Shaping a minibinder for phosphoribosylglycinamide formyltransferase

The target is phosphoribosylglycinamide formyltransferase from Actinomycetota, or possibly one domain of it: MAFTAKQRASMLDTMRAIALALPEATEELTWGEHINFRVRKKIFCFPGDGDELTVKADPEERVALLGDPRVSPAPYLARGGWVRVQLTSPVDWDEVRELIHTSYRLIAPKKLAAQVE

The starting design is a 94-residue minibinder: MSEEERQKEVLKRAIKILARYVEDKESKEILATLETGPDANVGKIMVSLADIVPDEEIMEKVYEVEKKAPEPEKAEEKLEELEEKVEEEIRKRQ

The site on the target combines aromatic and aliphatic side chains, including W31, I43, F46, Y76, L77 and W82, with the positive charges of R38, K41, K56, R79 and R84. At the start, the binder gathers Q7, L11, V42 and A69 around the target's W31, lays helix 3 across F46 and L77, and meets R38 and K41 with helix 4. All structures here are computer models, and their effects on binding are predicted rather than measured.

Is the G43D variant better, worse or tied with the starting design? Better, by prediction. The glycine in helix 3 only grazes the target's I43 and F46, while aspartate rests against F46 and hydrogen bonds to the target's N36. It probably helps by filling unused space next to a polar partner. The binder's E4 also gains a hydrogen bond to the target's H34. This variant becomes the current lead.

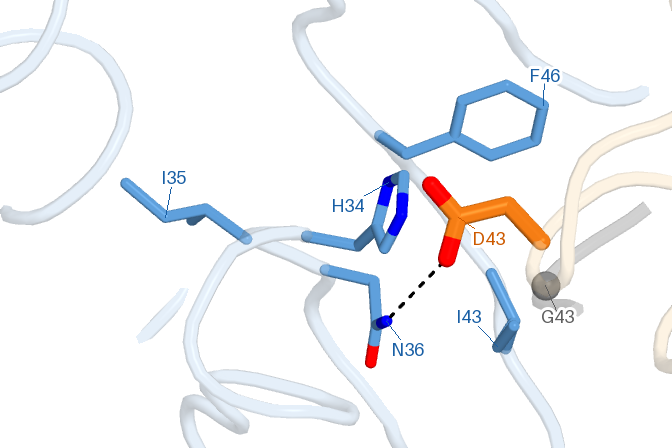
G43D, with the old residue in gray, the new one in orange, and target residues including N36 and F46 in blue. Throughout, dashed lines are the polar contacts of just the one model drawn; the text counts only contacts that most of the models share.

How would you describe the impact of G37D on binding? Negligible, the prediction says. This loop glycine hardly reaches the target's Y76, whereas aspartate lies against it and forms a hydrogen bond. That looks useful, and the contacts don't explain why it brings no gain. The current lead keeps G37.

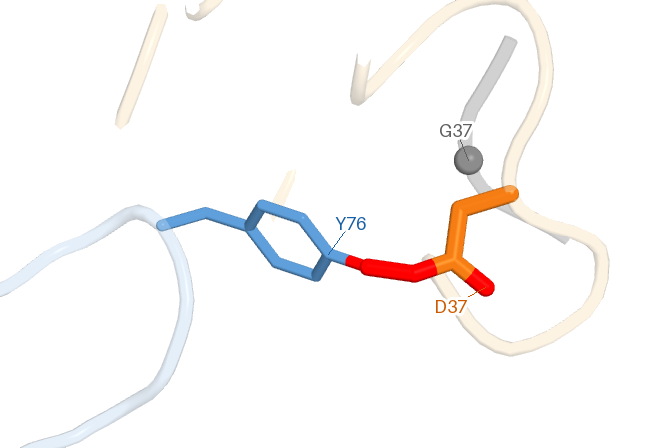
G37D beside the target's Y76.

Could E4W weaken the interaction with the target? Yes, it is predicted to weaken it greatly. The glutamate in helix 1 sits near a like charge, the target's E33, but also hydrogen bonds to H34 next door. Tryptophan removes the repulsion and still touches the target's W31, yet gives up that bond, and the binder's K8 and P70 lose contact with W31. The large ring may disturb its neighbors, and E4 stays.

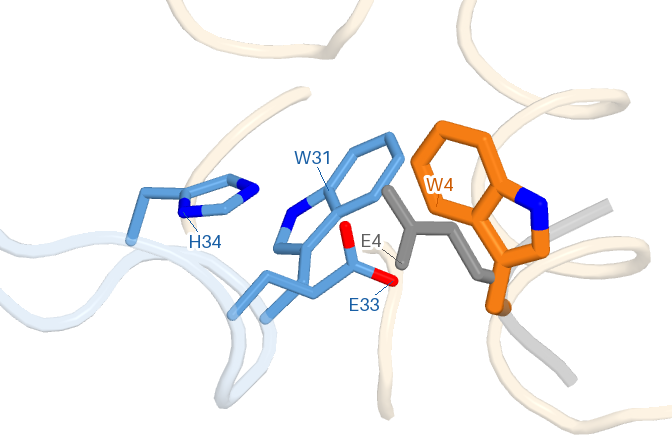
E4W with the target's W31, E33 and H34.

What's the binding outcome of Y63D? A large predicted reduction. The tyrosine in helix 4 lies against the target's K41, and aspartate finds no lasting partner. A negative charge might seem a natural match for lysine, but the ring's reach and broad surface apparently matter more. The replacement is dropped.

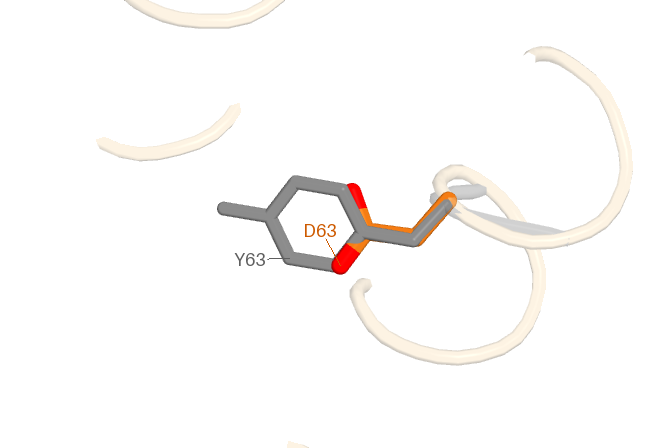
Y63D, with the old binder laid onto the new pose and no target residue near enough to draw.

Might a variant with both L11I and V47K bind more poorly? Yes, much poorer binding is expected. In the current lead, L11 in helix 1 touches the target's W31, and V47 in helix 3 nestles among the target's I43, L77 and W82. The variant cannot be placed reliably on the target and is discarded. A charge in that greasy patch is a plausible cause, though the two replacements can't be separated here.

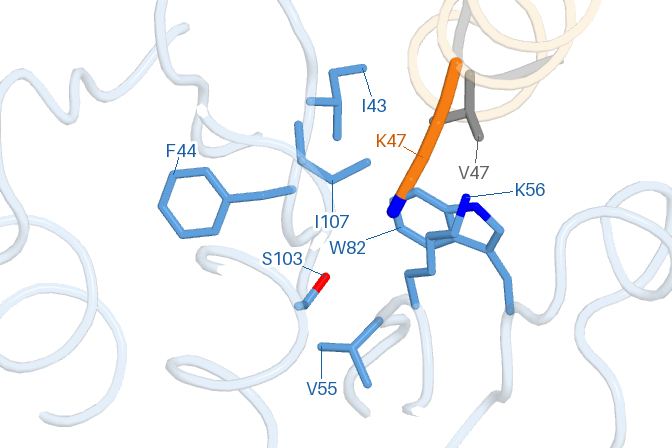
V47K laid onto the earlier design's pose, near target residues including I43, K56 and W82.

Does E66D come out better, worse or even? Far worse, in the model. From helix 4, the glutamate touches the target's T30, forms a salt bridge with R38 and hydrogen bonds through its backbone to W31. Aspartate has the same charge but holds none of these contacts, which suggests that being one carbon shorter is costly. E66 stays.

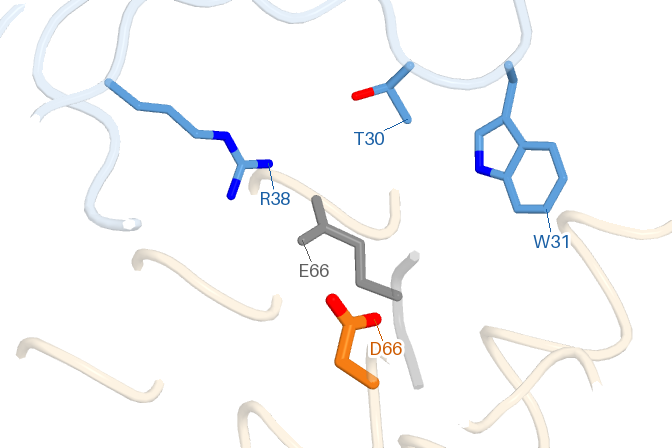
E66D with the target's T30, W31 and R38.

What impact do L11V and E60N have together? A negative one is predicted. Valine in helix 1 still touches the target's W31, while asparagine in helix 4 loses the glutamate's salt bridge to the target's K41. Contacts shift elsewhere too, so this variant alone can't assign the blame. Neither replacement is kept.

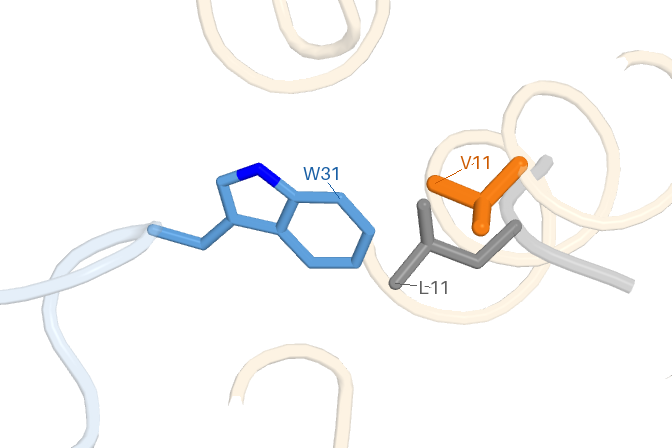
L11V beside the target's W31.

Could K44Y loosen the binder's hold? Unlikely; it is predicted to strengthen it. The lysine in helix 3 touches only the target's L77, and in the starting model it lay near the target's positive R84. Tyrosine spreads across the target's F46, P75, Y76 and L77 and hydrogen bonds to R84. A ring with a polar tip seems well suited to a hydrophobic surface edged by arginine. K44Y joins G43D in the current lead.

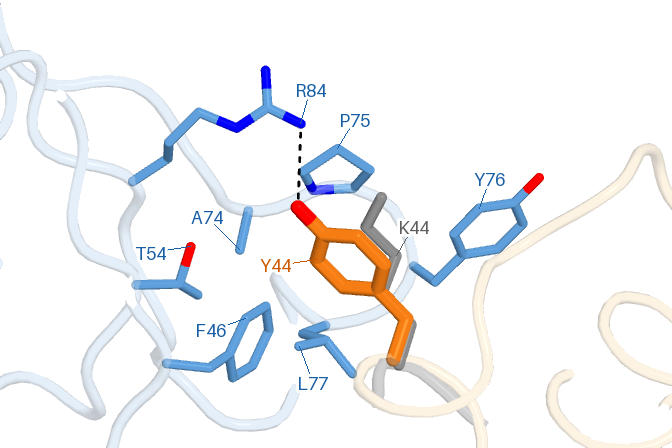
K44Y among target residues including F46, P75, Y76, L77 and R84.

What does A69S do to binding? It brings a steep computed reduction. The alanine in helix 4 sits against the target's W31, and serine hydrogen bonds to it instead. Meanwhile the binder's E66 loses its backbone bond to W31 and its contact with the target's T30. The new bond may displace a better arrangement, and the current lead keeps alanine.

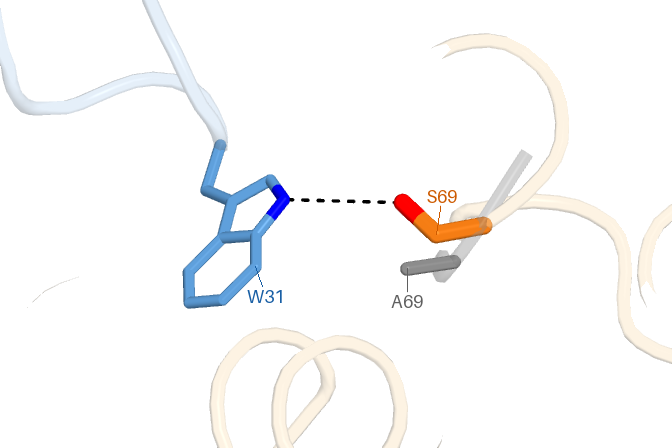
A69S next to the target's W31.

Might the V47E variant be expected to bind more poorly? Yes, far more poorly, and the model finds no dependable bound arrangement. Valine's contacts with the target's I43, L77 and W82 are nonpolar, and burying a charge there would mean stripping away its water. Variants with either charge at this position have now fared badly, consistent with a need for a hydrophobic side chain. V47 stays.

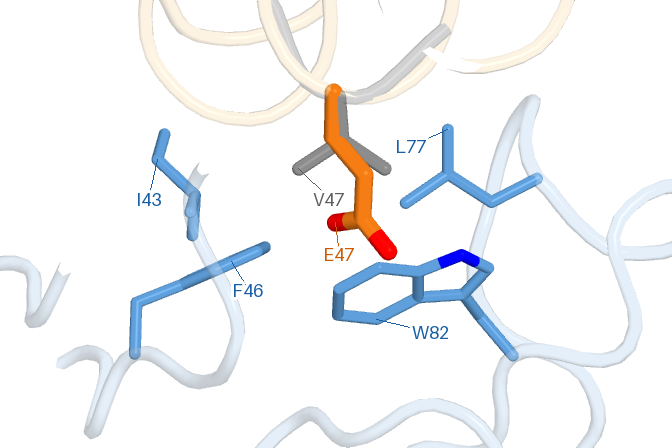
V47E laid onto the earlier design's pose, with the target's I43, F46, L77 and W82.

Is L11V on its own better, worse or a tie? Worse, by prediction. Both side chains reach the target's W31 from helix 1, and no contact disappears to explain the result. Perhaps the longer leucine fits the ring more closely than valine, which branches right beside the backbone. Leucine is retained.

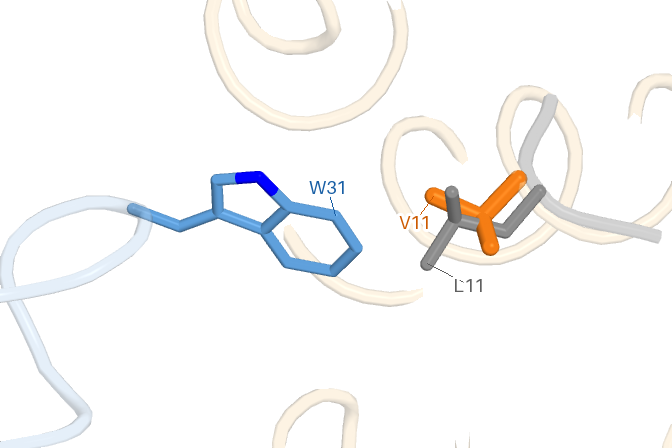
L11V and the target's W31.

How would you describe the effect of L11I with E60M? Negative, according to the model. Isoleucine keeps helix 1 in touch with the target's W31, and methionine in helix 4 still lies against the target's K41, without the salt bridge. Isoleucine branches as valine does and may share its drawback, but neither replacement is isolated here. The current lead is unchanged.

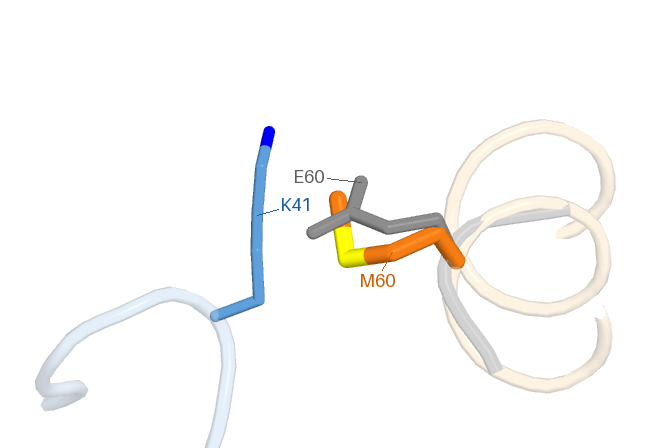
E60M beside the target's K41.

Could Y63A weaken the interaction? Yes, a large loss is expected. Alanine leaves this helix 4 position without the tyrosine's contact with the target's K41, and the binder's E60 loses its salt bridge to that lysine. As with aspartate, a short side chain seems unable to stand in for the ring. Y63 remains.

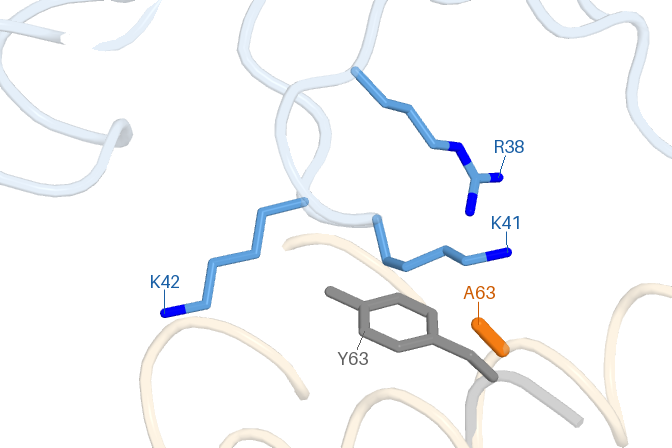
Y63A with the target's R38, K41 and K42.

What's the binding outcome of I30L together with D51E? A predicted improvement. In helix 2, isoleucine lay against the target's R79, while leucine just brushes the target's Y76. In helix 3, aspartate scarcely reached the target's K56 and G80, while glutamate forms a salt bridge with K56 and a hydrogen bond to the target's W82. The extra reach is an appealing explanation, but the credit belongs to the pair. Both enter the current lead.

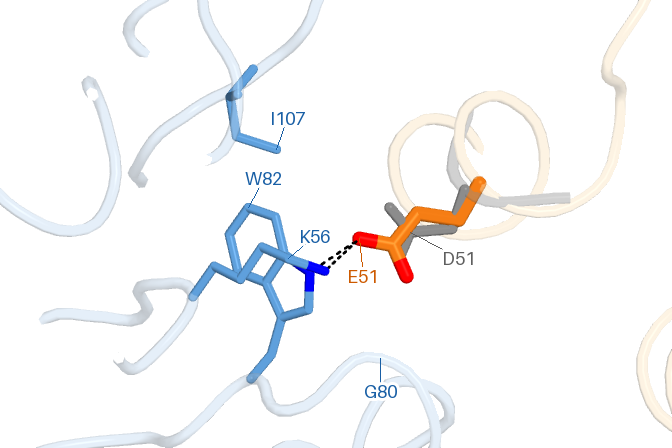
D51E with the target's K56, G80, W82 and I107.

Might G37D, made on this current lead, give poorer binding? No, the variant is predicted to bind better. As before, the loop aspartate turns a glancing contact with the target's Y76 into close packing and a hydrogen bond. This time the backbone of the binder's A40 also bonds to Y76. The replacements adopted since the earlier tie, including Y44 against the same target ring, may let the loop settle more favorably. G37D is carried forward.

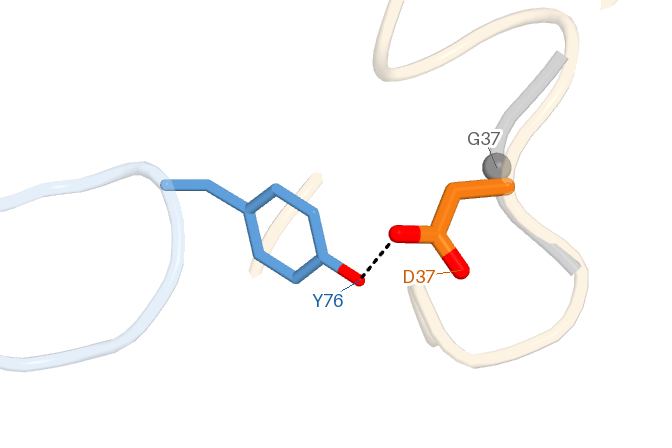
G37D and the target's Y76.

Is Y44E with Y63K better, worse or level? Much worse, by prediction, with no trustworthy bound model. The pair removes the helix 3 ring that covers the target's F46 and P75 to L77, along with the helix 4 ring beside the target's K41. Lost packing and a new positive charge near K41 could both contribute. Both tyrosines stay.

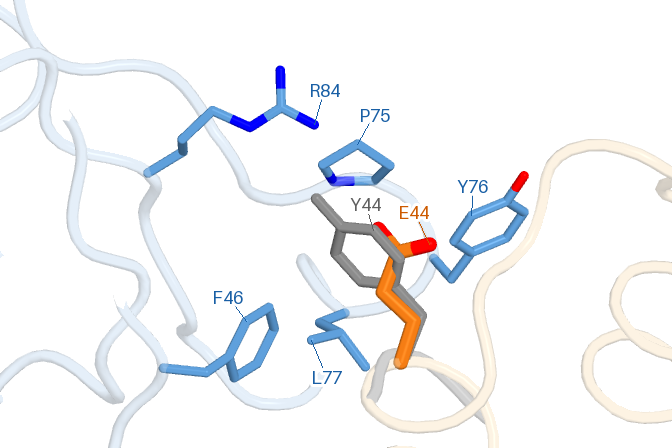
Y44E laid onto the earlier design's pose, with the target's F46, P75, Y76, L77 and R84.

What impact does V42L have on binding? A strongly negative one, as computed. Both side chains touch the target's T30, W31 and H34 from helix 3, and the binder's neighboring N41 loses contact with H34. That hardly explains so large a drop, though the space may be too snug for leucine. Valine is kept.

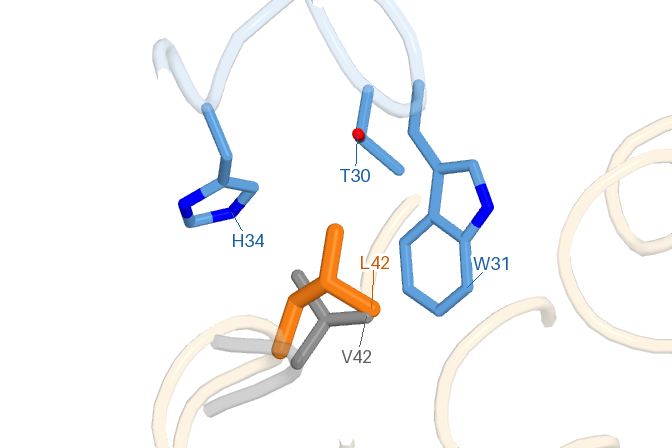
V42L among the target's T30, W31 and H34.

Could L34A weaken the grip on the target? Yes, the predicted weakening is large. Leucine in helix 2 leans on the target's Y76, which alanine can hardly reach, and the binder's T33 loses that contact as well. The leucine's bulk probably helps enclose the ring, and it stays in the current lead.

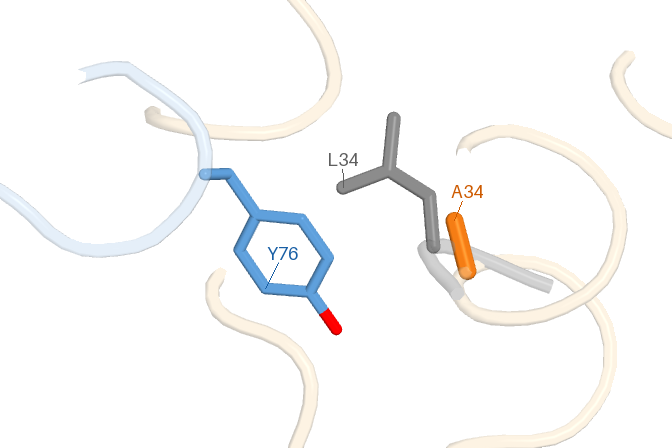
L34A beside the target's Y76.

What happens to binding with E60K? No meaningful shift is predicted. The glutamate in helix 4 forms a salt bridge with the target's K41, while lysine makes no persistent contact. The bridge therefore seems to add little, which points toward position 11 as the likelier trouble in the pairs containing E60N and E60M. The replacement is not adopted.

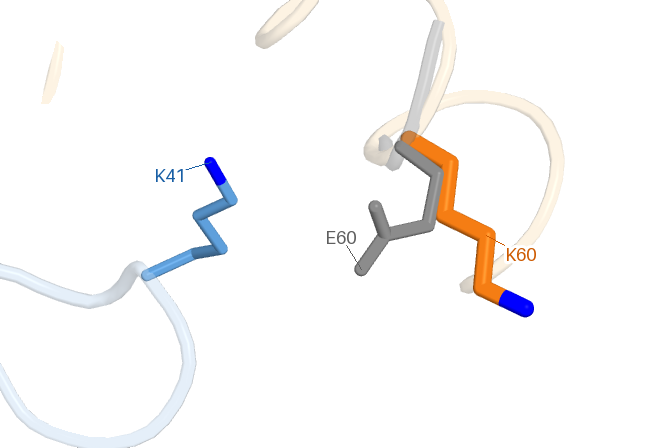
E60K next to the target's K41.

The best design overall carries I30L, G37D, G43D, K44Y and D51E. It is predicted to bind far better than the start, and its interface is modelled with confidence.

Its sequence is: MSEEERQKEVLKRAIKILARYVEDKESKELLATLETDPDANVDYIMVSLAEIVPDEEIMEKVYEVEKKAPEPEKAEEKLEELEEKVEEEIRKRQ

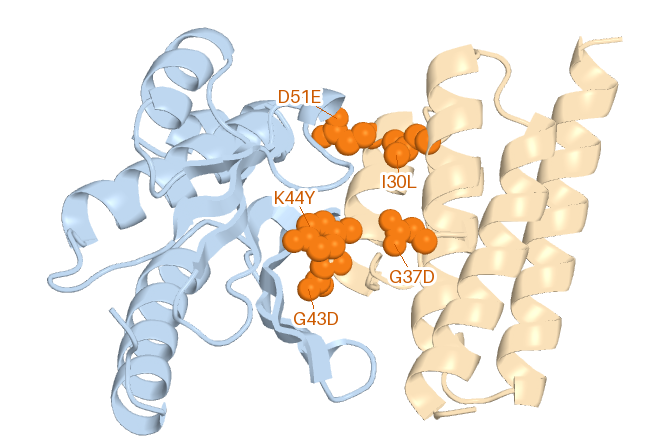
The final complex, with the target in pale blue, the binder in pale orange and the side chains that differ from the start as orange spheres.

So what does this target want from a binder? The predictions favor a close fit around two of its loop rings, W31 and Y76. Around W31, the binder does best with leucine at 11, valine at 42 and alanine at 69, supported by glutamates at 4 and 66 that reach the target's H34 and R38. Around Y76, it benefits from leucine at 34 and, once the other replacements are in place, aspartate at 37.

Along the binder's helix 3, the predictions favor a hydrogen-bonding aspartate at 43, a tyrosine at 44 and a nonpolar valine at 47. Glutamate at 51 reaches the target's K56, though its benefit is seen only together with leucine at 30. Beside the target's K41, the binder's ring at 63 appears to matter far more than its charge at 60.

The things to avoid are charge at binder position 47, shorter side chains at 11, 34, 63 and 66, extra bulk at 4 and 42, and a hydroxyl at 69. The site carries plenty of positive charge, but the models favor an acidic side chain only where it can reach a partner without giving up hydrophobic packing.